# An antibody Fv against a Thermaerobacter MoaD/ThiS family protein

One helical arginine stands out at this site on the MoaD/ThiS family protein from Thermaerobacter: in the starting model, it meets both glutamate and tyrosine side chains from the antibody's light chain. Nearby lie a hydrophobic loop, a helix with an acidic end, and strands bearing more arginines.

Target sequence: MQFRVRLGPDLARAAGVPVAVVEAPIETTVEQILLRLGEDYPALREALSTALLVAGGRVLGRREVVPAGVDLALLQPMAGGQGGG

Starting Fv: VH: DVQLQESGPSLVKPSQTLSLTCSVTGDSLTADIWSWIRKFPGNRLEYMGFVTVRGITDYNPSLKSRISITRDTSKNQYYLDLNSVTTEDTATYYCANTNSGYWGQGTLVTVSA VL: DIVLTQSPATLSVTPGNSVSLSCRASQSVDEFLHWYQQKSHESPRLLIKYSDELESGIPSRFSGSGSGTDFTLSINSVETEDFGMYFCQQSDDLPLTFGGGTKLEIK

In silico complex, binder last:
Amino acid sequence: MQFRVRLGPDLARAAGVPVAVVEAPIETTVEQILLRLGEDYPALREALSTALLVAGGRVLGRREVVPAGVDLALLQPMAGGQGGG
Amino acid sequence: DVQLQESGPSLVKPSQTLSLTCSVTGDSLTADIWSWIRKFPGNRLEYMGFVTVRGITDYNPSLKSRISITRDTSKNQYYLDLNSVTTEDTATYYCANTNSGYWGQGTLVTVSA
Amino acid sequence: DIVLTQSPATLSVTPGNSVSLSCRASQSVDEFLHWYQQKSHESPRLLIKYSDELESGIPSRFSGSGSGTDFTLSINSVETEDFGMYFCQQSDDLPLTFGGGTKLEIK
Repeated sequence: MQFRVRLGPDLARAAGVPVAVVEAPIETTVEQILLRLGEDYPALREALSTALLVAGGRVLGRREVVPAGVDLALLQPMAGGQGGG
Repeated sequence: DVQLQESGPSLVKPSQTLSLTCSVTGDSLTADIWSWIRKFPGNRLEYMGFVTVRGITDYNPSLKSRISITRDTSKNQYYLDLNSVTTEDTATYYCANTNSGYWGQGTLVTVSA
Repeated sequence: DIVLTQSPATLSVTPGNSVSLSCRASQSVDEFLHWYQQKSHESPRLLIKYSDELESGIPSRFSGSGSGTDFTLSINSVETEDFGMYFCQQSDDLPLTFGGGTKLEIK
């Protein structure tokens, strides 16, 4: 099935799209979705180790099954202070 | 540099399938998203959809029932199929890499009985 | 879909003068607004990305500004090779959309 993941601003710049699309089985974990995102969108790979997958305003755990049919967002935790580009 | 070249028929009859090929050459190893965009008479541009390195697609909802975008990584080629065409599908068709801003030269496809 | 409205539709200018082209979005696109030039019989050419970032190889007489809904492409001292079509494009949401274009022509 197709998961649509809205990207936070820095991730959207890196990927070149506002929404990442991923194909995965219906009972796929967050960790597996992130792995597929890195395979489909190589520009995101480094960010995915610290990225947070959010559904309905709640951060999903890495081993948690991603719910189908809900709005998903991928965010980076704030690292404090601004880094170079 | 990356070079993109569209190829395919210039004339297609209504109700048939328009099929185009995008051939990519040059230094494209970092590109991960390949799009099809068309320009109608009168200069209106329409995003049609994209395909990722792994073959994942997104389509403009206006075309979703009629469009298919695929790729062959061994040939470094990307394909557009647009089903059930009408004269309103007459346009110049471009393949593009949206991340890098590289566009092909475009190919005019006329849909006419 | 996010609608981008460009104005004016046609802009006549004498070379050497400066011009500004407008793009207005139907909802905020933050900085995710890009500008293309398309000359007759050529492919679109990316000029400005993310509202104000000049693409490599584009002359410095081109500049961009704006965020949210109102964006401007400025050309200082228009040169004869600048005549053609200019399009804005947003990348804040799918589907990606383009403005209707501004034709820049010699006065």

All structures here are predictions, and every binding outcome is calculated from them rather than measured. Numbering runs sequentially along each chain, with no antibody scheme. Binder residues are marked VH or VL, and all others belong to the target. Each variant is compared with the working design, meaning the best one so far.

## CDR-L3 and CDR-H3 around the target loop

VL p.Leu94Met changes a CDR-L3 leucine that rests against Pro18 and Val19. Predicted binding is about the same, and the leucine stays. Methionine covers the same residues, so either flexible hydrophobic side chain seems to serve.

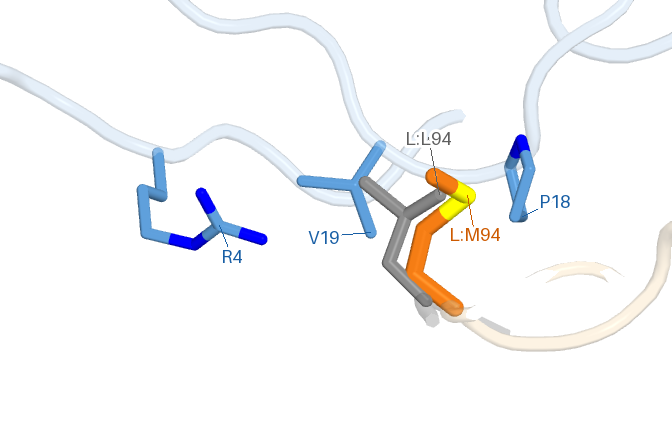
VL p.Leu94Met near Arg4, Pro18 and Val19, with the old side chain gray, the new one orange and target residues blue. Throughout, dashed lines are the polar contacts of just the one model drawn; the text counts only contacts that most of the models share.

In CDR-H3, VH p.Asn99Trp replaces an asparagine lying against Gly16. This variant scores below the working design. No reliable pose emerges, perhaps because the indole is too bulky so close to the target's backbone.

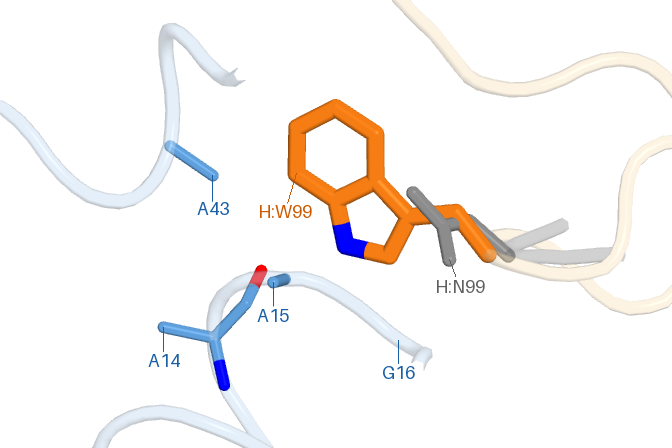
VH p.Asn99Trp with Ala14, Ala15, Gly16 and Ala43.

VL p.Asp93Phe removes the aspartate that forms a salt bridge with Arg6. Computed binding hardly moves, and the substitution is not kept. The phenylalanine only grazes Arg6 and Pro18. Elsewhere, VH Arg54 gains salt bridges to Glu39 and Asp40 while nearing the like-charged Arg36, so gains and losses may cancel.

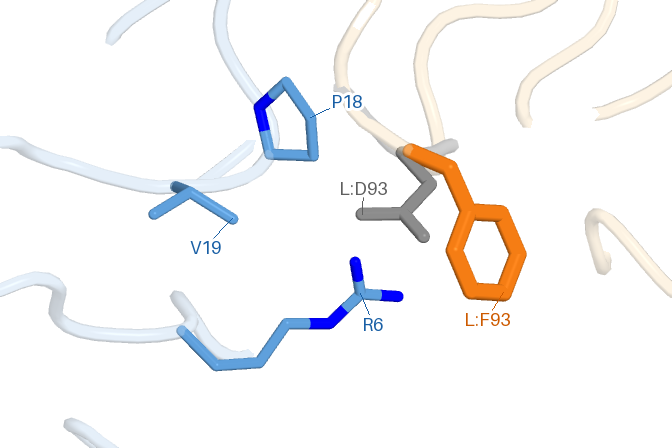
VL p.Asp93Phe with Arg6, Pro18 and Val19.

## CDR-H2 and CDR-L1 along the strands and helices

VH p.Thr57Arg alters a CDR-H2 residue whose backbone hydrogen-bonds to Gln2. It scores level with the working design, which remains as it is. The bond survives, as a main-chain contact can, although VH Thr52 loses its packing on Tyr41 and VH Ile56 its packing on Glu23.

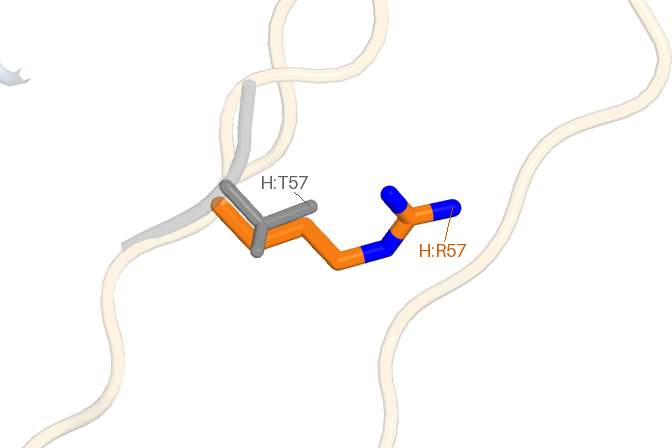
VH p.Thr57Arg, with no target residue near enough to draw.

VH p.Val53Ile enlarges a valine that just brushes Asp40. The change is computed to be neutral and is left out. Isoleucine skims Glu39 and Asp40, and VH Arg54 again pairs with both acids while approaching Arg36. Those added salt bridges bring no net gain here.

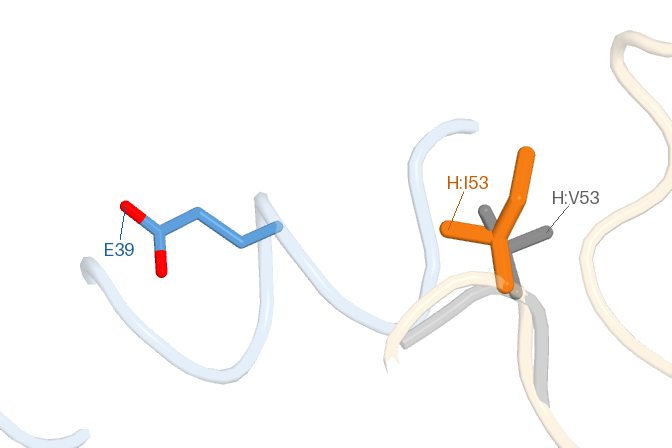
VH p.Val53Ile beside Glu39.

In CDR-L1, VL p.Phe32Leu takes away a ring that sits on Pro9 and Ala12. Predicted binding is weaker, and the complex can no longer be modelled with confidence. Aromatic faces stack well on proline, and leucine probably covers this helical surface less well.

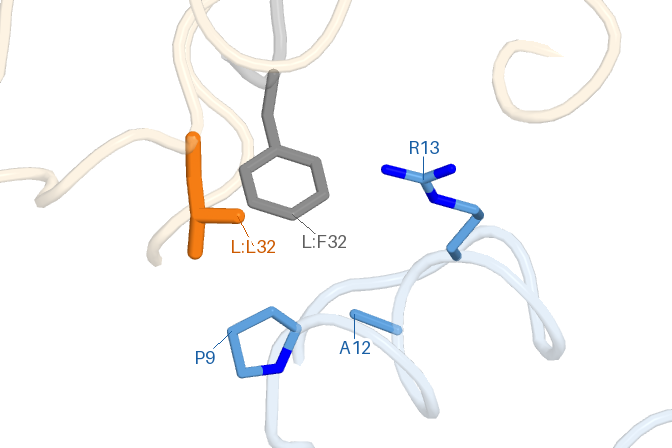
VL p.Phe32Leu with Pro9, Ala12 and Arg13.

VH p.Thr52Met lengthens a CDR-H2 side chain that leans on Tyr41. Computed binding goes down. Without a dependable pose the cause is uncertain, but methionine may not fit where the compact threonine does, and it has no hydroxyl to offer.

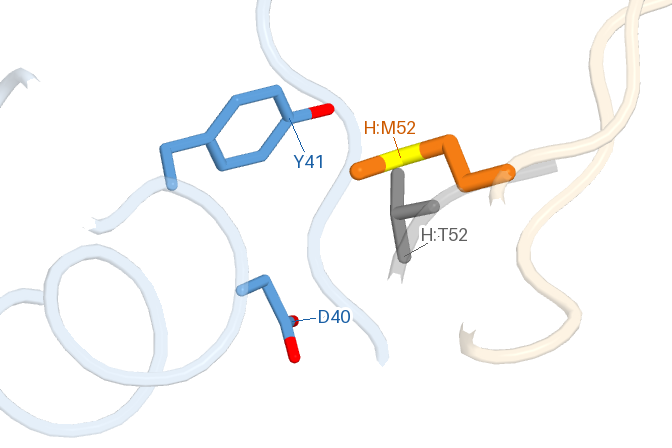
VH p.Thr52Met with Asp40 and Tyr41.

## The helix ends and neighboring loops

VH p.Asn99Lys returns to the asparagine against Gly16. Predicted binding is much stronger, and this becomes the working design. Lysine keeps the Gly16 contact and hydrogen-bonds to the backbone of Ala14. Exposed carbonyls at a helix's C-terminal end attract positive charge, which likely explains the fit, and lysine is far slimmer than tryptophan. CDR-H2 also engages further: VH Thr52 packs against and hydrogen-bonds to Asp40, and VH Arg54 pairs with Glu39.

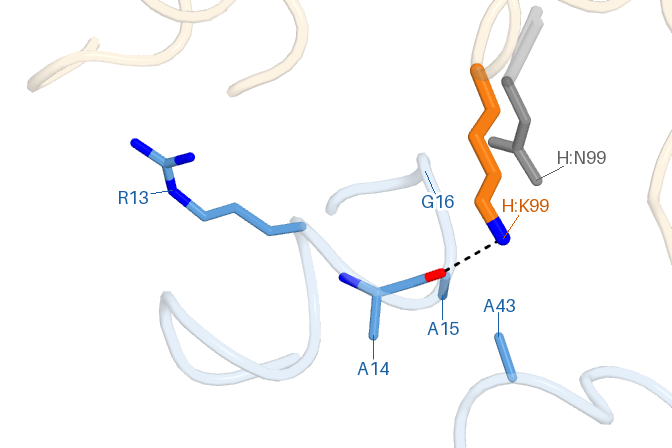
VH p.Asn99Lys with Arg13, Ala14, Ala15, Gly16 and Ala43.

VL p.Ser91Ile swaps a CDR-L3 serine that scarcely reaches Pro18. The variant scores about the same, so serine remains. Isoleucine makes little more contact. VL Leu96 gains packing on Pro18 while VL Phe32 loses Ala12, apparently an even trade.

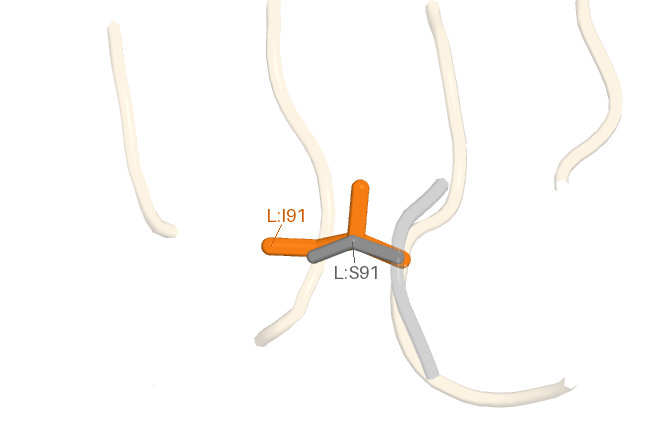
VL p.Ser91Ile, with no target residue within drawing range.

VL p.Glu31Tyr replaces the CDR-L1 glutamate that is salt-bridged to Arg13. This is computed to be unfavorable. Tyrosine finds no lasting contact with the target, which suggests that the charge pair matters and that a ring here cannot stand in for it.

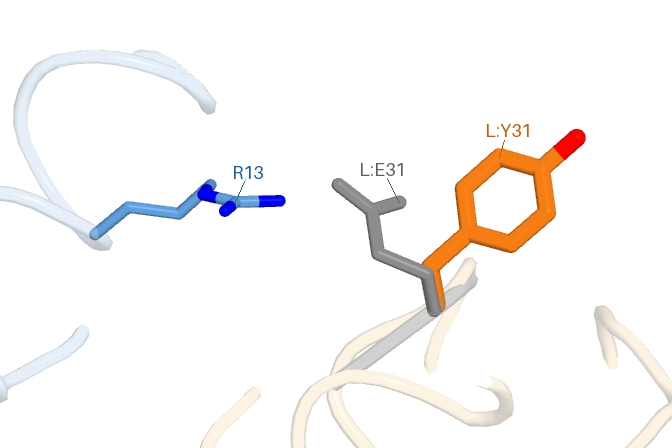
VL p.Glu31Tyr beside Arg13.

VH p.Val53Ala trims the valine, which in the current working design packs against Asp40. Predicted binding is essentially unchanged, and valine is retained. Alanine touches Asp40 and Pro42 and forms a backbone-to-backbone hydrogen bond with Asp40, so close main-chain approach may matter more than side-chain bulk.

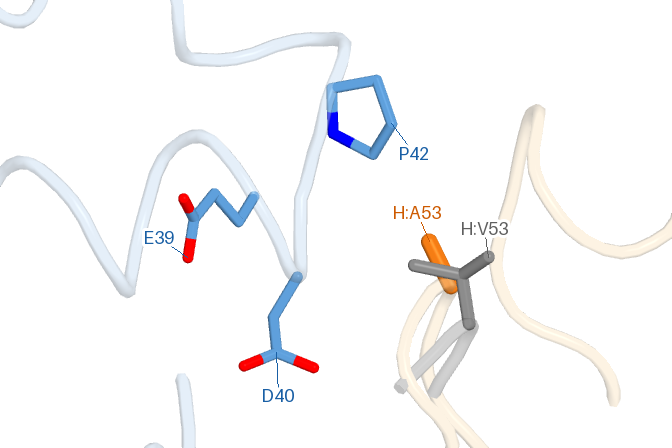
VH p.Val53Ala with Glu39, Asp40 and Pro42.

In CDR-H1, VH p.Ile33Phe changes an isoleucine that contacts both Val17 and Tyr41. Computed binding goes down. The ring lies against Gly16 and Val17 and gives up Tyr41, so the branched aliphatic shape seems better at spanning this hydrophobic patch.

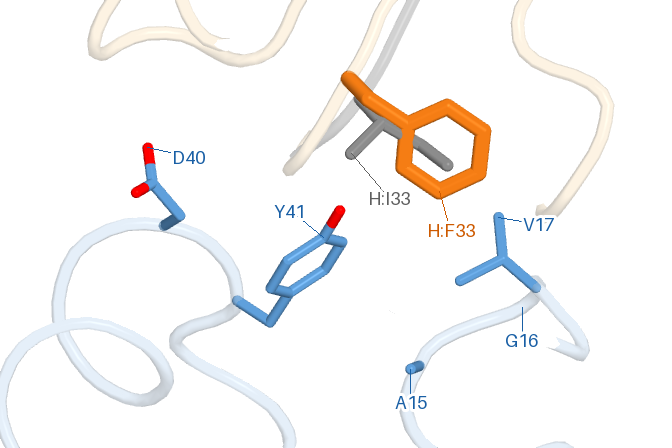
VH p.Ile33Phe with Ala15, Gly16, Val17, Asp40 and Tyr41.

VH p.Val53Ile comes up again, now with VH Lys99 present and the valine resting on Asp40. This time it scores below the working design. Isoleucine makes only glancing contact with Asp40, and the backbone hydrogen bond between VH Arg54 and Asp40 disappears. A methyl group tolerated earlier plausibly gets in the way once the loop sits closer.

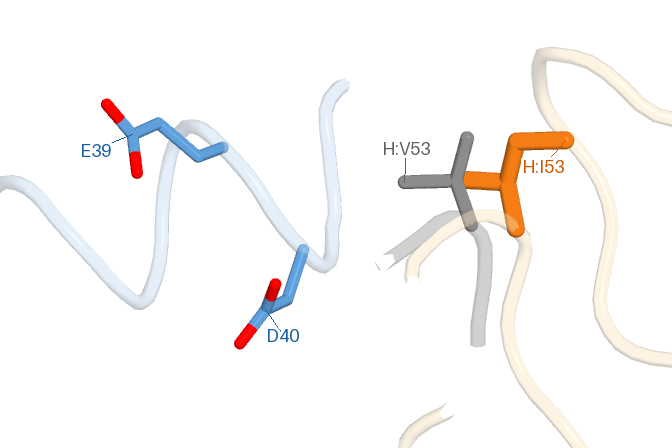
VH p.Val53Ile in the VH Lys99 background, with Glu39 and Asp40.

VH p.Lys99Asp reverses the charge of the residue that bonds to Ala14's backbone and touches Gly16. Predicted binding is far weaker, with no trustworthy pose. Aspartate cannot donate that hydrogen bond and would likely be repelled by the helix-end carbonyls, consistent with the preference for lysine.

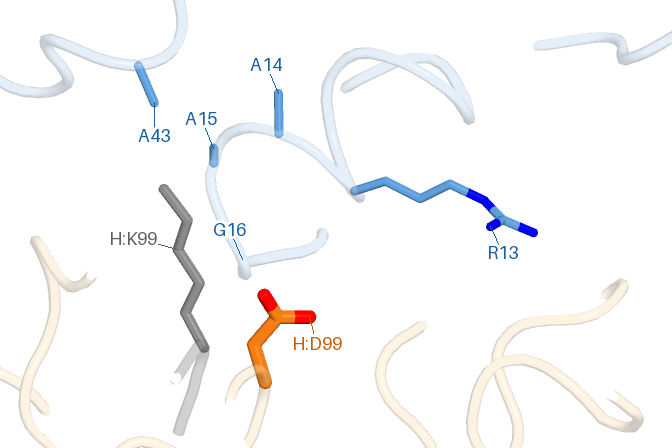
VH p.Lys99Asp with Arg13, Ala14, Ala15, Gly16 and Ala43.

## The CDR-H2 turn and the strand face

VH p.Gly55Arg adds a side chain where glycine only brushes Asp40. Computed binding drops sharply. Despite the nearby acids, arginine finds no stable partner. VH Thr52 loses its packing and hydrogen bond with Asp40, and VH Arg54 loses its backbone bond there too. The turn probably needs a conformation that glycine adopts most easily.

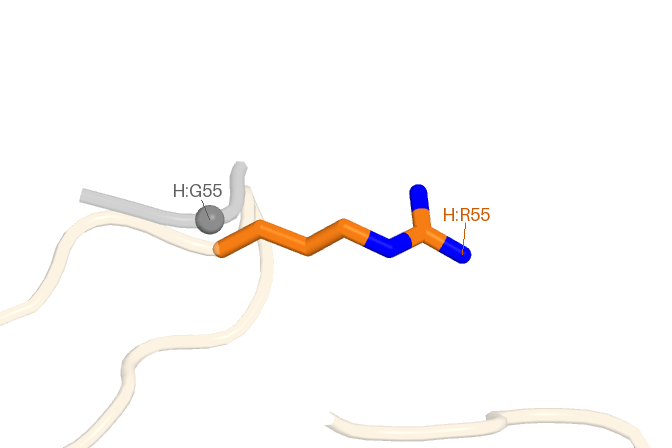
VH p.Gly55Arg, with no target residue close enough to show.

VL p.Asp92Asn neutralizes a CDR-L3 residue whose backbone hydrogen-bonds to Arg6. The variant scores above the working design and takes its place. The same bond persists, so the contacts do not explain the gain. Less repulsion among the neighboring VL acids is one possibility.

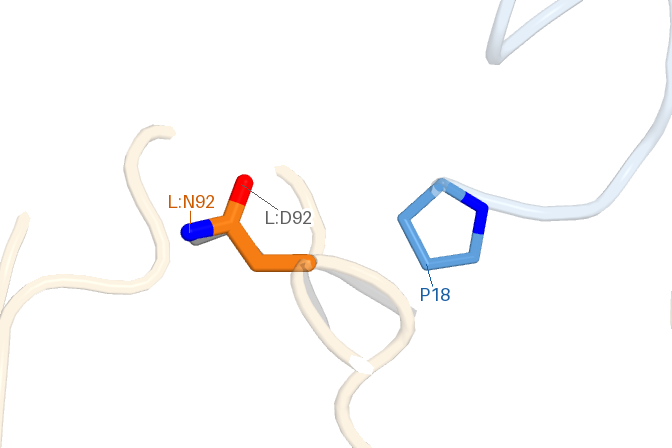
VL p.Asp92Asn near Pro18.

VH p.Thr57Ala shortens the threonine whose backbone bonds to Gln2. The substitution is computed to be favorable and is carried forward. Alanine only lightly touches Gln2 and Val21, the hydrogen bond is gone, and VH Ile56 loses contact with Asp40. These changes leave the gain unexplained, though they suggest the Gln2 bond is dispensable.

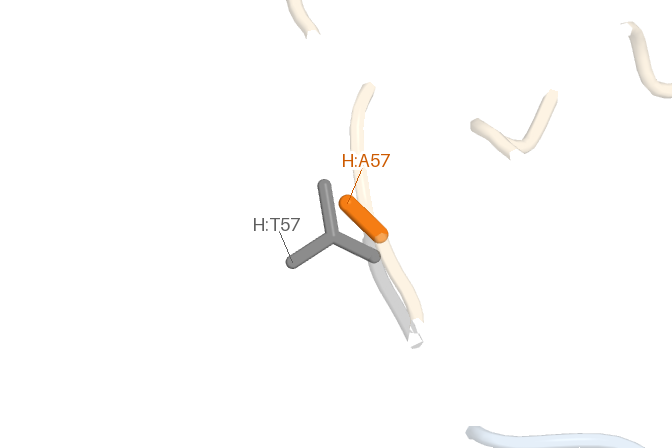
VH p.Thr57Ala, with no target residue near enough to appear.

## The whole interface

The best design combines VH p.Thr57Ala/p.Asn99Lys with VL p.Asp92Asn. Its predicted binding is much stronger than that of the starting Fv, and its interface is modelled with confidence.

Final Fv: VH: DVQLQESGPSLVKPSQTLSLTCSVTGDSLTADIWSWIRKFPGNRLEYMGFVTVRGIADYNPSLKSRISITRDTSKNQYYLDLNSVTTEDTATYYCANTKSGYWGQGTLVTVSA VL: DIVLTQSPATLSVTPGNSVSLSCRASQSVDEFLHWYQQKSHESPRLLIKYSDELESGIPSRFSGSGSGTDFTLSINSVETEDFGMYFCQQSNDLPLTFGGGTKLEIK

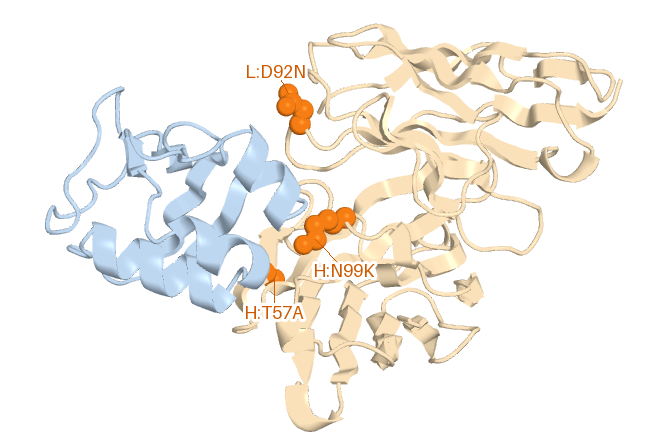
The final complex, with the target pale blue, the binder pale orange and side chains that differ from the start as orange spheres.

Above all, the predictions favor a slender, positive hydrogen-bond donor at VH 99, reaching the backbone of Ala14. Along the same helix, they favor an aromatic ring at VL 32 over Pro9 and Ala12, and an acid at VL 31 for Arg13. VL Glu53 and VL Tyr50 also meet that arginine, though neither is varied here.

On the other side, the models prefer isoleucine at VH 33 across Val17 and Tyr41, and a compact CDR-H2 against Asp40: threonine at VH 52, valine or alanine at VH 53, and glycine at VH 55. VH Arg54 pairs with Glu39 and VH Asp58 with Arg4, both untested by substitution. Leucine or methionine at VL 94 suits Pro18 and Val19, while VL 91 and VL 93 each tolerate a hydrophobic replacement. Asparagine at VL 92 and alanine at VH 57 are preferred for reasons that remain unclear.

The predictions argue against an acid or a bulky ring at VH 99, larger side chains at VH 33, 52 and 55 or, alongside VH Lys99, at VH 53, and the loss of either the VL 31 charge or the VL 32 ring.